The surface this binder covers on its target, the Roadblock/LAMTOR2 domain-containing protein from Rotaria sordida, is a mostly nonpolar strand and helix with charges around the edge. The strand offers Met68, Val70 and the exposed backbone of Thr67, Ile69 and Leu71; beside it, a helix presents Ala19, Gln20 and Ala23. Arg50, Asp63, Lys64 and Glu65 supply the charge. Everything said here about structure or binding was computed, and none of it has been measured.

Target: MYIIYTGIPIRSNLDASLAQQYAALIKSLSDKARSTIRDIDPTNELIFFRMRTKKHEILVAPDKEYTMIVLQATDVS

The starting design was a 94-residue minibinder. Its first strand (residues 6 to 10) paired with the target's strand through backbone hydrogen bonds from Thr6 to Leu71 and Ile8 to Ile69. Its second helix (roughly 56 to 72) lay across the target's Met68, with Trp60 at the centre, Glu56 and Asp57 forming salt bridges to Arg50, and Asn68 and Arg72 near Asp63, Glu65 and Tyr66.

Starting design: GRPRRTFIFPGPRGVLVLDEDDEEYLDELSPPAARLLRRILRLMRRLRADIDPNDEDASWARIARVFNRVLRENPEAFDQVAAELRAVRRRRAQ

Predicted starting complex, target first:
Amino acid sequence: MYIIYTGIPIRSNLDASLAQQYAALIKSLSDKARSTIRDIDPTNELIFFRMRTKKHEILVAPDKEYTMIVLQATDVS
Amino acid sequence: GRPRRTFIFPGPRGVLVLDEDDEEYLDELSPPAARLLRRILRLMRRLRADIDPNDEDASWARIARVFNRVLRENPEAFDQVAAELRAVRRRRAQ
């Protein structure tokens, strides 16, 4: 369990709890986004979305059984 | 200078969290967990090198499909890696 990269190391215990929170919340958002696309067009499918925040980009690739979530810093040149 | 990336894969029994540098944990895992983690880390390095900066979103979608296939083919090992990595990281944080 780990790690929001912002250039500052984060302890494992905090990382475990934080990653669980990200997993739960982003998965829920992703499921809703998938439903939205299917409701608009049942022949379509959400394959990827990106959220940019003040500190991070959150990259989300929904898929059949597993959702990939990537956290990366937004301030790297 | 490249930012580190953290990958999070929510699963039915837990969350698999990977850092691009997690290779150091391989010796602390059971053989099935180590095999899957090694495969995933190798894939991450190869696929990261193939990201097209002019079409980054398509690259990430392709990468996710590859990882999903590996995880789908190894569901028990996925749960095992997620649990064992969590335990290793907890030990090292103390």

The first mutant was D19R + W60Q + R72P. Asp19, on the second strand, had no steady target contact; Trp60 packed against Phe48, Leu59, Met68 and Val70; Arg72 lay against Glu65. Predicted binding was weaker, so the starting design remained the working design. The model placed none of the three new side chains reliably. Losing a large aromatic from a nonpolar patch is a likely cause, but the mutations weren't separated.

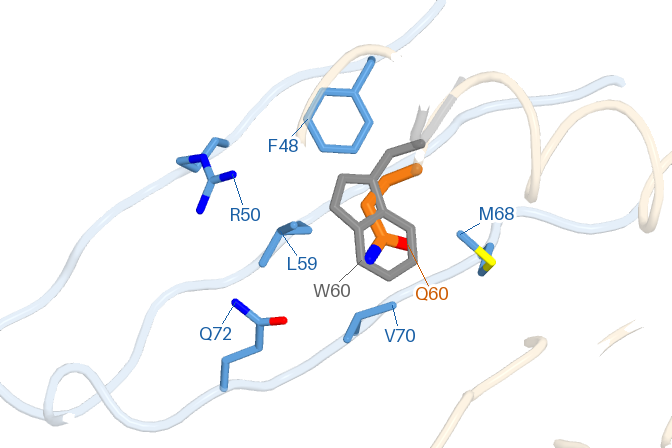
W60Q, with the old side chain in gray, the new one in orange and target residues including Phe48, Leu59, Met68 and Val70 in blue. The close-ups each come from a single predicted structure, whose polar contacts are dashed; the description keeps to bonds found in a majority of the models.

Next came P3E + F78Y. Pro3, in the N-terminal loop, only grazed the target's Ala73, while Phe78, on the third helix, packed on Tyr66. The pair was predicted to be harmless, with no real gain, and was not carried forward. Glu3 brushed Gln72 and Ala73, and Tyr78 still packed on Tyr66, probably because it kept the aromatic ring.

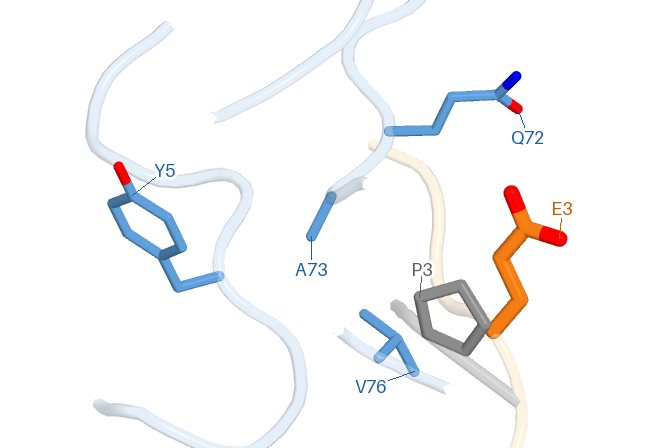
P3E, with the target's Tyr5, Gln72, Ala73 and Val76.

L47F + F67I changed one residue on the first helix and one on the second. Leu47 had no steady target contact; Phe67 packed on Met68. The modelled interaction got stronger, and this became the working design. Ile67 touched Met68 only lightly, and Phe47 still had no steady contact. The pose shifted, moving Asn68's hydrogen bond from the backbone of Tyr66 to that of Ala61 and costing Glu56 its salt bridge with Arg50. Those contacts don't explain the gain, nor which mutation produced it.

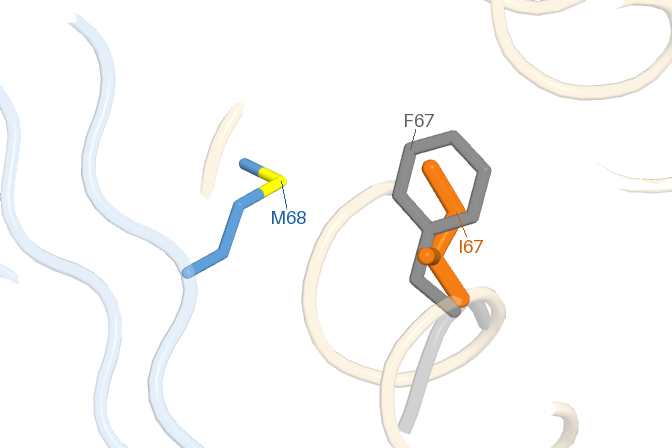
F67I, beside the target's Met68.

The I67K + A93G mutant revisited that helix position, where Ile67 now lightly touched Met68, and altered Ala93, a residue on the third helix without steady target contact. Predicted binding was weaker, and the mutant was dropped. Lys67 actually gained contacts, packing on Met68 and hydrogen bonding to the backbone of Ala61 and Tyr66. Elsewhere, though, the shifted pose lost Trp60's packing on Met68 and Asp57's on Phe48. A charged side chain may suit this nonpolar spot poorly, though A93G was also present.

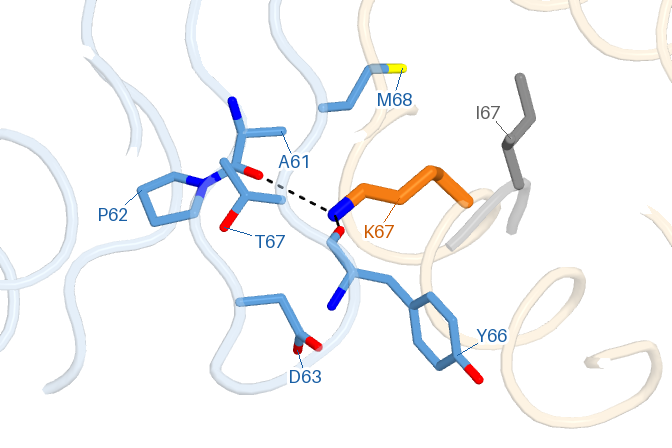
I67K, with target residues including Ala61, Asp63, Tyr66 and Met68.

D19E was tried alone. Asp19, on the second strand, grazed the target's Asn13. The mutation was predicted to be harmless, leaving the working design as it was. Glu19 packed on Asn13, while Pro3 lost its packing on Val76. The longer side chain kept the same charge, which probably explains the small effect.

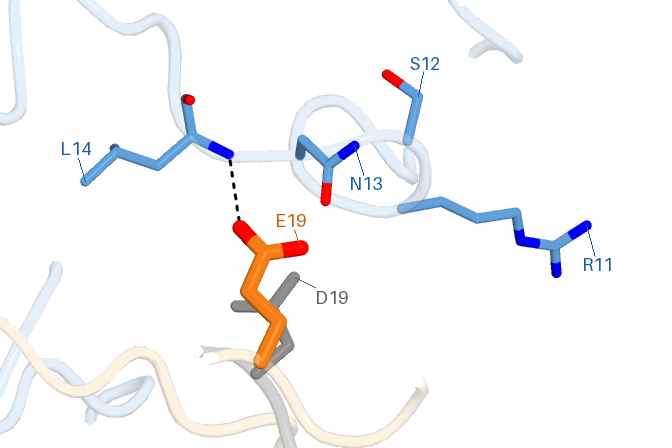
D19E, with the target's Arg11, Ser12, Asn13 and Leu14.

R5T + R89L followed. Arg5, in the loop before the first strand, packed on Val70 and Gln72 and hydrogen bonded to Gln72; Arg89, on the third helix, grazed Asn13. The modelled interaction got weaker, and neither mutation was kept. Thr5 still packed on Gln72 but lost Val70 and the hydrogen bond, likely because it is much shorter. Leu89 only grazed Met1, and its share of the loss is unknown.

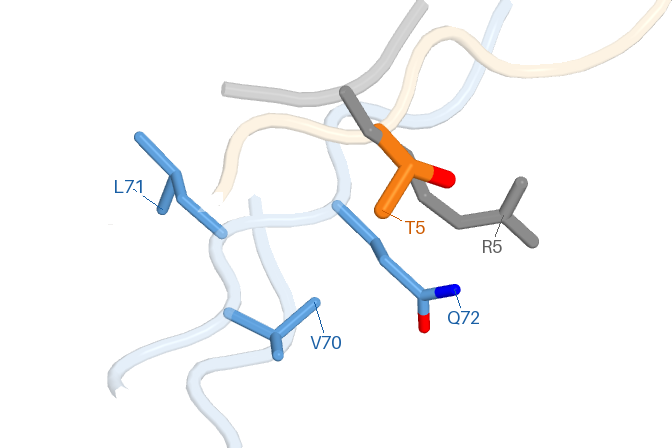
R5T, with the target's Val70, Leu71 and Gln72.

E56Q + R72Y targeted two charged residues of the second helix. Glu56 lightly touched Arg50, while Arg72 made a salt bridge to Asp63, hydrogen bonded to its backbone and packed on Tyr66, despite lying near the like-charged Lys64. Together they were predicted to be harmful and were set aside. Gln56 had no steady contact; Tyr72 packed on Glu65 and Tyr66. The likeliest reason is lost charge pairing, since neither new side chain is charged as the old one was.

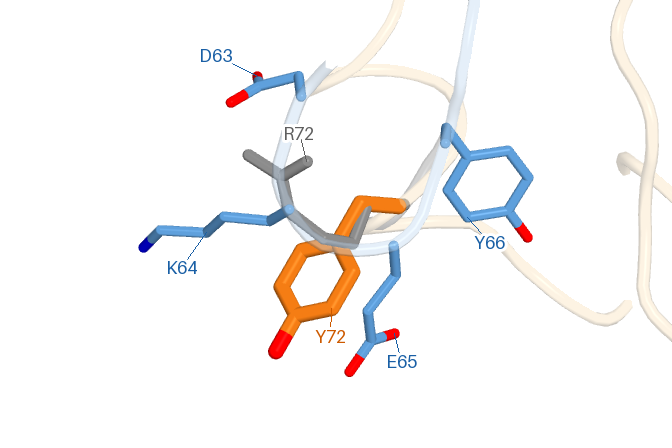
R72Y, with the target's Asp63, Lys64, Glu65 and Tyr66.

R4E + A64V + F78Y touched three regions. Arg4, in the N-terminal loop, brushed Ile10, Leu71 and Gln72; Ala64, on the second helix, packed on Met68; Phe78 packed on Tyr66. Predicted binding was far weaker, and the working design stood. None of the new side chains was placed reliably, so the contacts can't say which mutation did the damage.

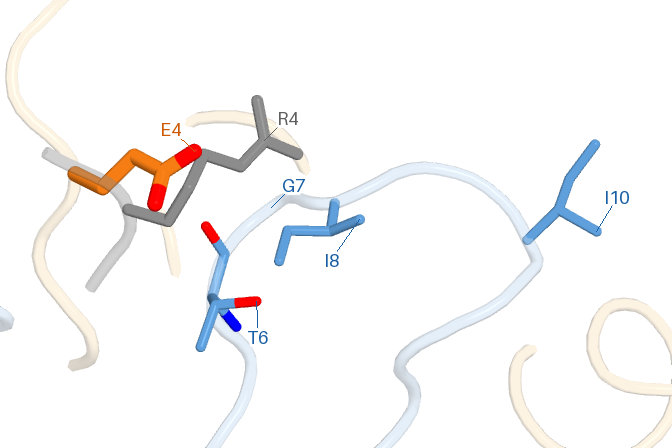
R4E, with the target's Thr6, Gly7, Ile8 and Ile10.

T6Q was a single mutation on the first strand, where Thr6 packed on Leu14 and shared a backbone hydrogen bond with Leu71. Predicted binding was essentially unchanged, so threonine stayed. Gln6 kept that backbone bond, packed on Asn13 and Leu14, and added a side-chain hydrogen bond to the backbone of Leu14. Ile8, however, lost its packing on Leu71, which may have offset the additions.

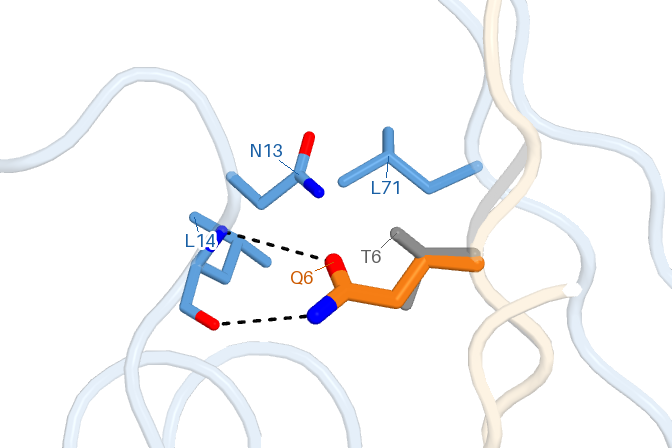
T6Q, with the target's Asn13, Leu14 and Leu71.

In the P12W mutant, the altered residue sat in the loop between the first two strands, where Pro12 grazed Tyr66. The modelled interaction got weaker, and proline was retained. Trp12 packed on Glu65, but the pose shifted: Ile8 lost Ala23, and Asn68 lost its hydrogen bond to the backbone of Ala61. The much larger side chain probably didn't fit without disturbing its neighbours.

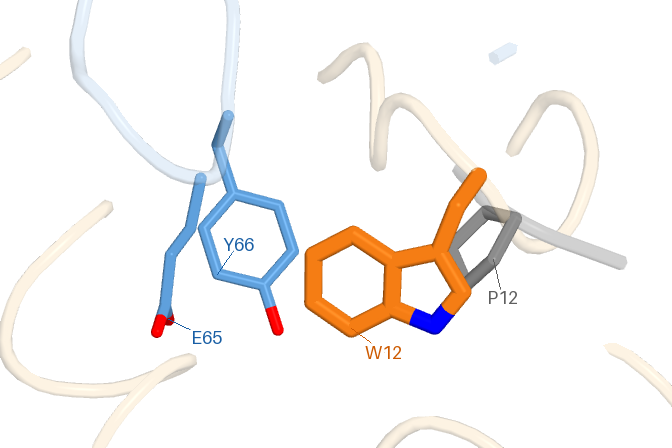
P12W, with the target's Glu65 and Tyr66.

Y25D + E56W + I63T combined a loop residue with two on the second helix. Tyr25 and Ile63 had no steady target contact, and Glu56 lightly touched Arg50. The trio was predicted to be harmful and went no further. Trp56 packed on Leu59, while Asp25 and Thr63 still touched nothing steadily. Replacing an acid near Arg50 with an uncharged ring may have contributed, but the three weren't tested apart.

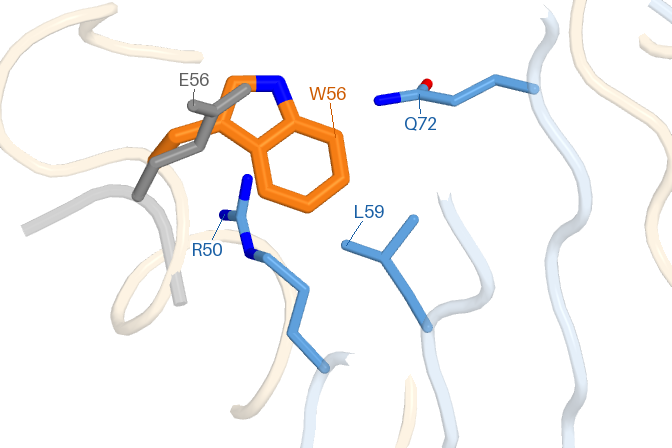
E56W, with the target's Arg50, Leu59 and Gln72.

Another three-part mutant was D21N + E56D + I63V. Asp21, in a loop, grazed Ile10; Glu56 grazed Arg50; Ile63 had no steady target contact. Predicted binding was weaker, and all three original residues remained. None of the replacements made steady contact. Asp56 kept the charge, but its shorter side chain may not have reached Arg50. Ile8 also lost Ala23, and Pro10 lost Thr67.

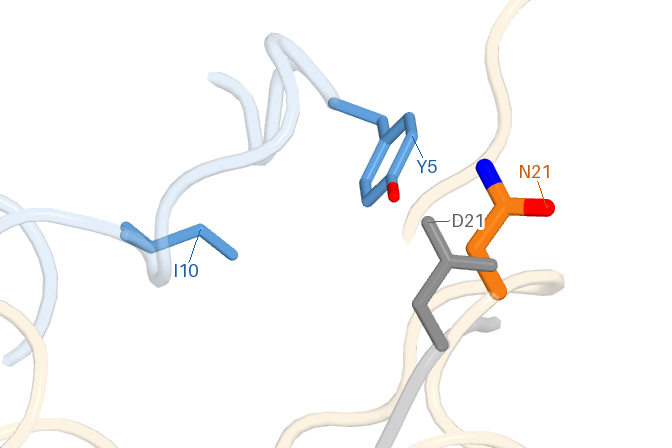
D21N, with the target's Tyr5 and Ile10.

R4P + D19E + A61V brought back the harmless change at position 19. Arg4 grazed Ile10, Leu71 and Gln72, Asp19 grazed Asn13, and Ala61, on the second helix, lightly touched Ile47 and Phe48. The modelled interaction got stronger, and all three mutations entered the working design. Val61 packed on Ile47 and Phe48, plausibly because it is larger and still nonpolar. Pro4 and Glu19 made no steady contact. D19E alone had changed little, but R4P and A61V weren't separated.

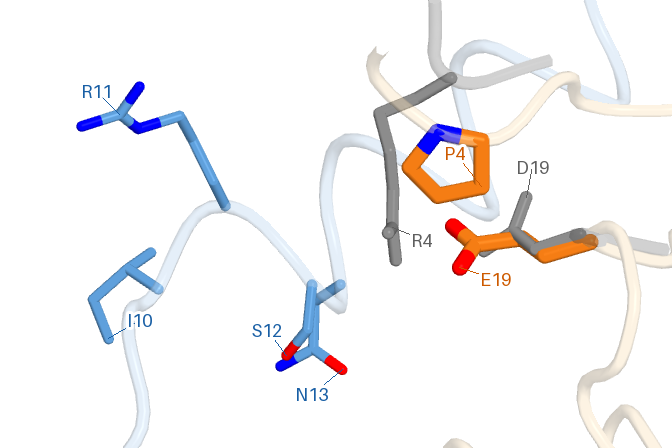
R4P and D19E, with the target's Ile10, Arg11, Ser12 and Asn13.

A33S changed a first-helix residue that had no steady target contact. Predicted binding was weaker, so alanine stayed. Ser33 touched nothing steadily either. The pose shifted, and Ile8 lost its packing on Ile69 while Glu19 and Asn68 gained contacts with Ser12 and Asp63. Nothing at the interface clearly explains the loss.

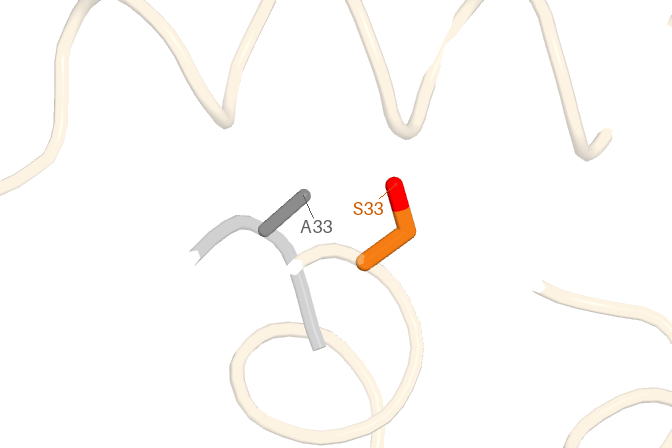
A33S, with no target residue close enough to be drawn.

F7W exchanged one aromatic for another on the first strand, where Phe7 packed on Met68 and Val70. It was predicted to be harmless, and phenylalanine was kept. Trp7 packed on the same two residues, so the nonpolar patch probably accepts either ring.

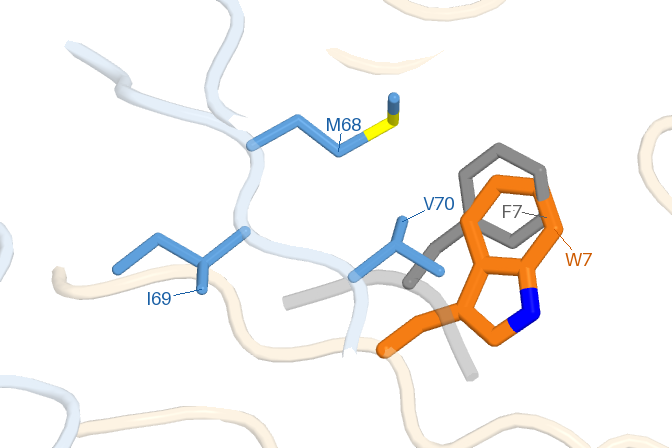
F7W, with the target's Met68, Ile69 and Val70.

P10V came at the end of the first strand, where Pro10 packed on Ala23 and Ile69. The modelled interaction got much stronger, and Val10 joined the working design. It packed on Lys27 and formed a backbone hydrogen bond with Thr67, extending the strand pairing. Pro12 also gained packing on Glu65 and Tyr66. Valine's backbone can hydrogen bond in ways proline's cannot, which probably explains much of the gain.

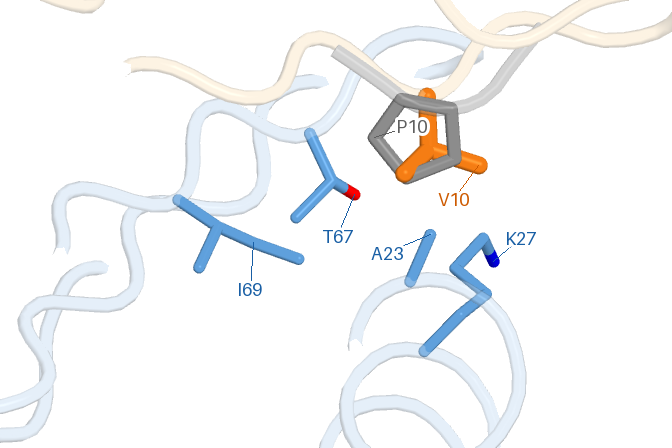
P10V, with the target's Ala23, Lys27, Thr67 and Ile69.

R86Y altered a third-helix residue, Arg86, that grazed Gln20. Predicted binding barely moved, and arginine remained. Tyr86 packed on Gln20, but Val15 lost Ala23, so one contact may have been traded for another.

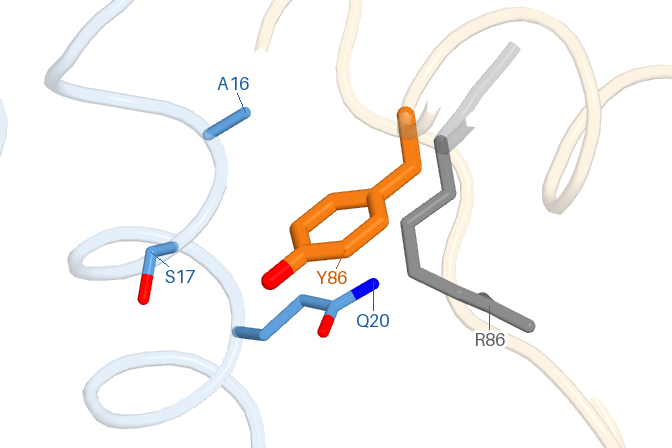
R86Y, with the target's Ala16, Ser17 and Gln20.

A64D isolated a position on the second helix where Ala64 packed on Met68. It was predicted to be harmful, and alanine was retained. Asp64 packed on Ala61 and Met68 but put a negative charge near the target's Asp63. That repulsion, beside a nonpolar methionine, is the likely reason, even though Arg72 gained a salt bridge to Glu65.

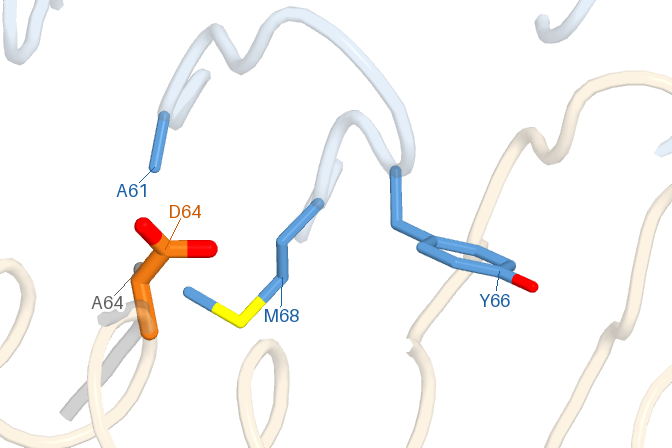
A64D, with the target's Ala61, Tyr66 and Met68.

The best design overall was therefore the one that took in P10V, carrying L47F + F67I + R4P + D19E + A61V + P10V relative to the start. Its predicted binding was far stronger than the starting design's.

Final design: GRPPRTFIFVGPRGVLVLEEDDEEYLDELSPPAARLLRRILRLMRRFRADIDPNDEDASWVRIARVINRVLRENPEAFDQVAAELRAVRRRRAQ

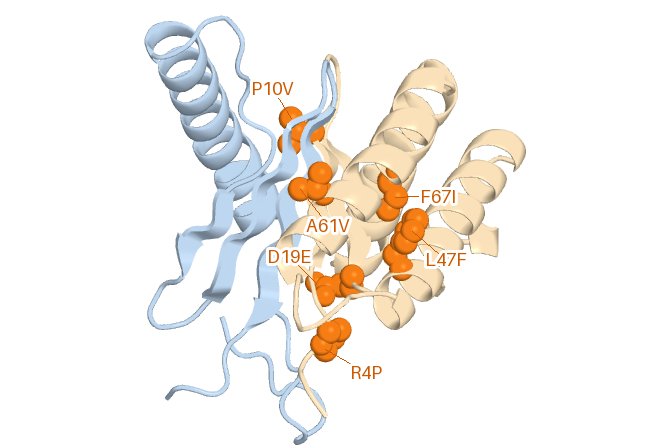
The whole final complex, with the target in pale blue, the binder in pale orange and the side chains that differ from the start as orange spheres.

For this target, the predictions favored a first strand that pairs along Thr67, Ile69 and Leu71. Position 10 showed this most clearly: valine, which could join the pairing, far outdid proline. Position 7 wanted an aromatic against Met68 and Val70, and position 6 tolerated threonine or glutamine. Position 12 favored compact proline over tryptophan.

On the second helix, position 64 favored small, nonpolar alanine; aspartate alone weakened the prediction, while valine was tested only in a poor combination. Tryptophan at 60, isoleucine at 67 and valine at 61 fit the nonpolar surface, but their evidence came from combined mutations. The same doubt covers the charged positions: glutamate at 56 facing Arg50, and arginine at 5 and 72 reaching Gln72 and Asp63, all looked worth keeping. The predictions advised against putting negative charge near Asp63, bulk at position 12, or serine at position 33, where the reason remains unclear.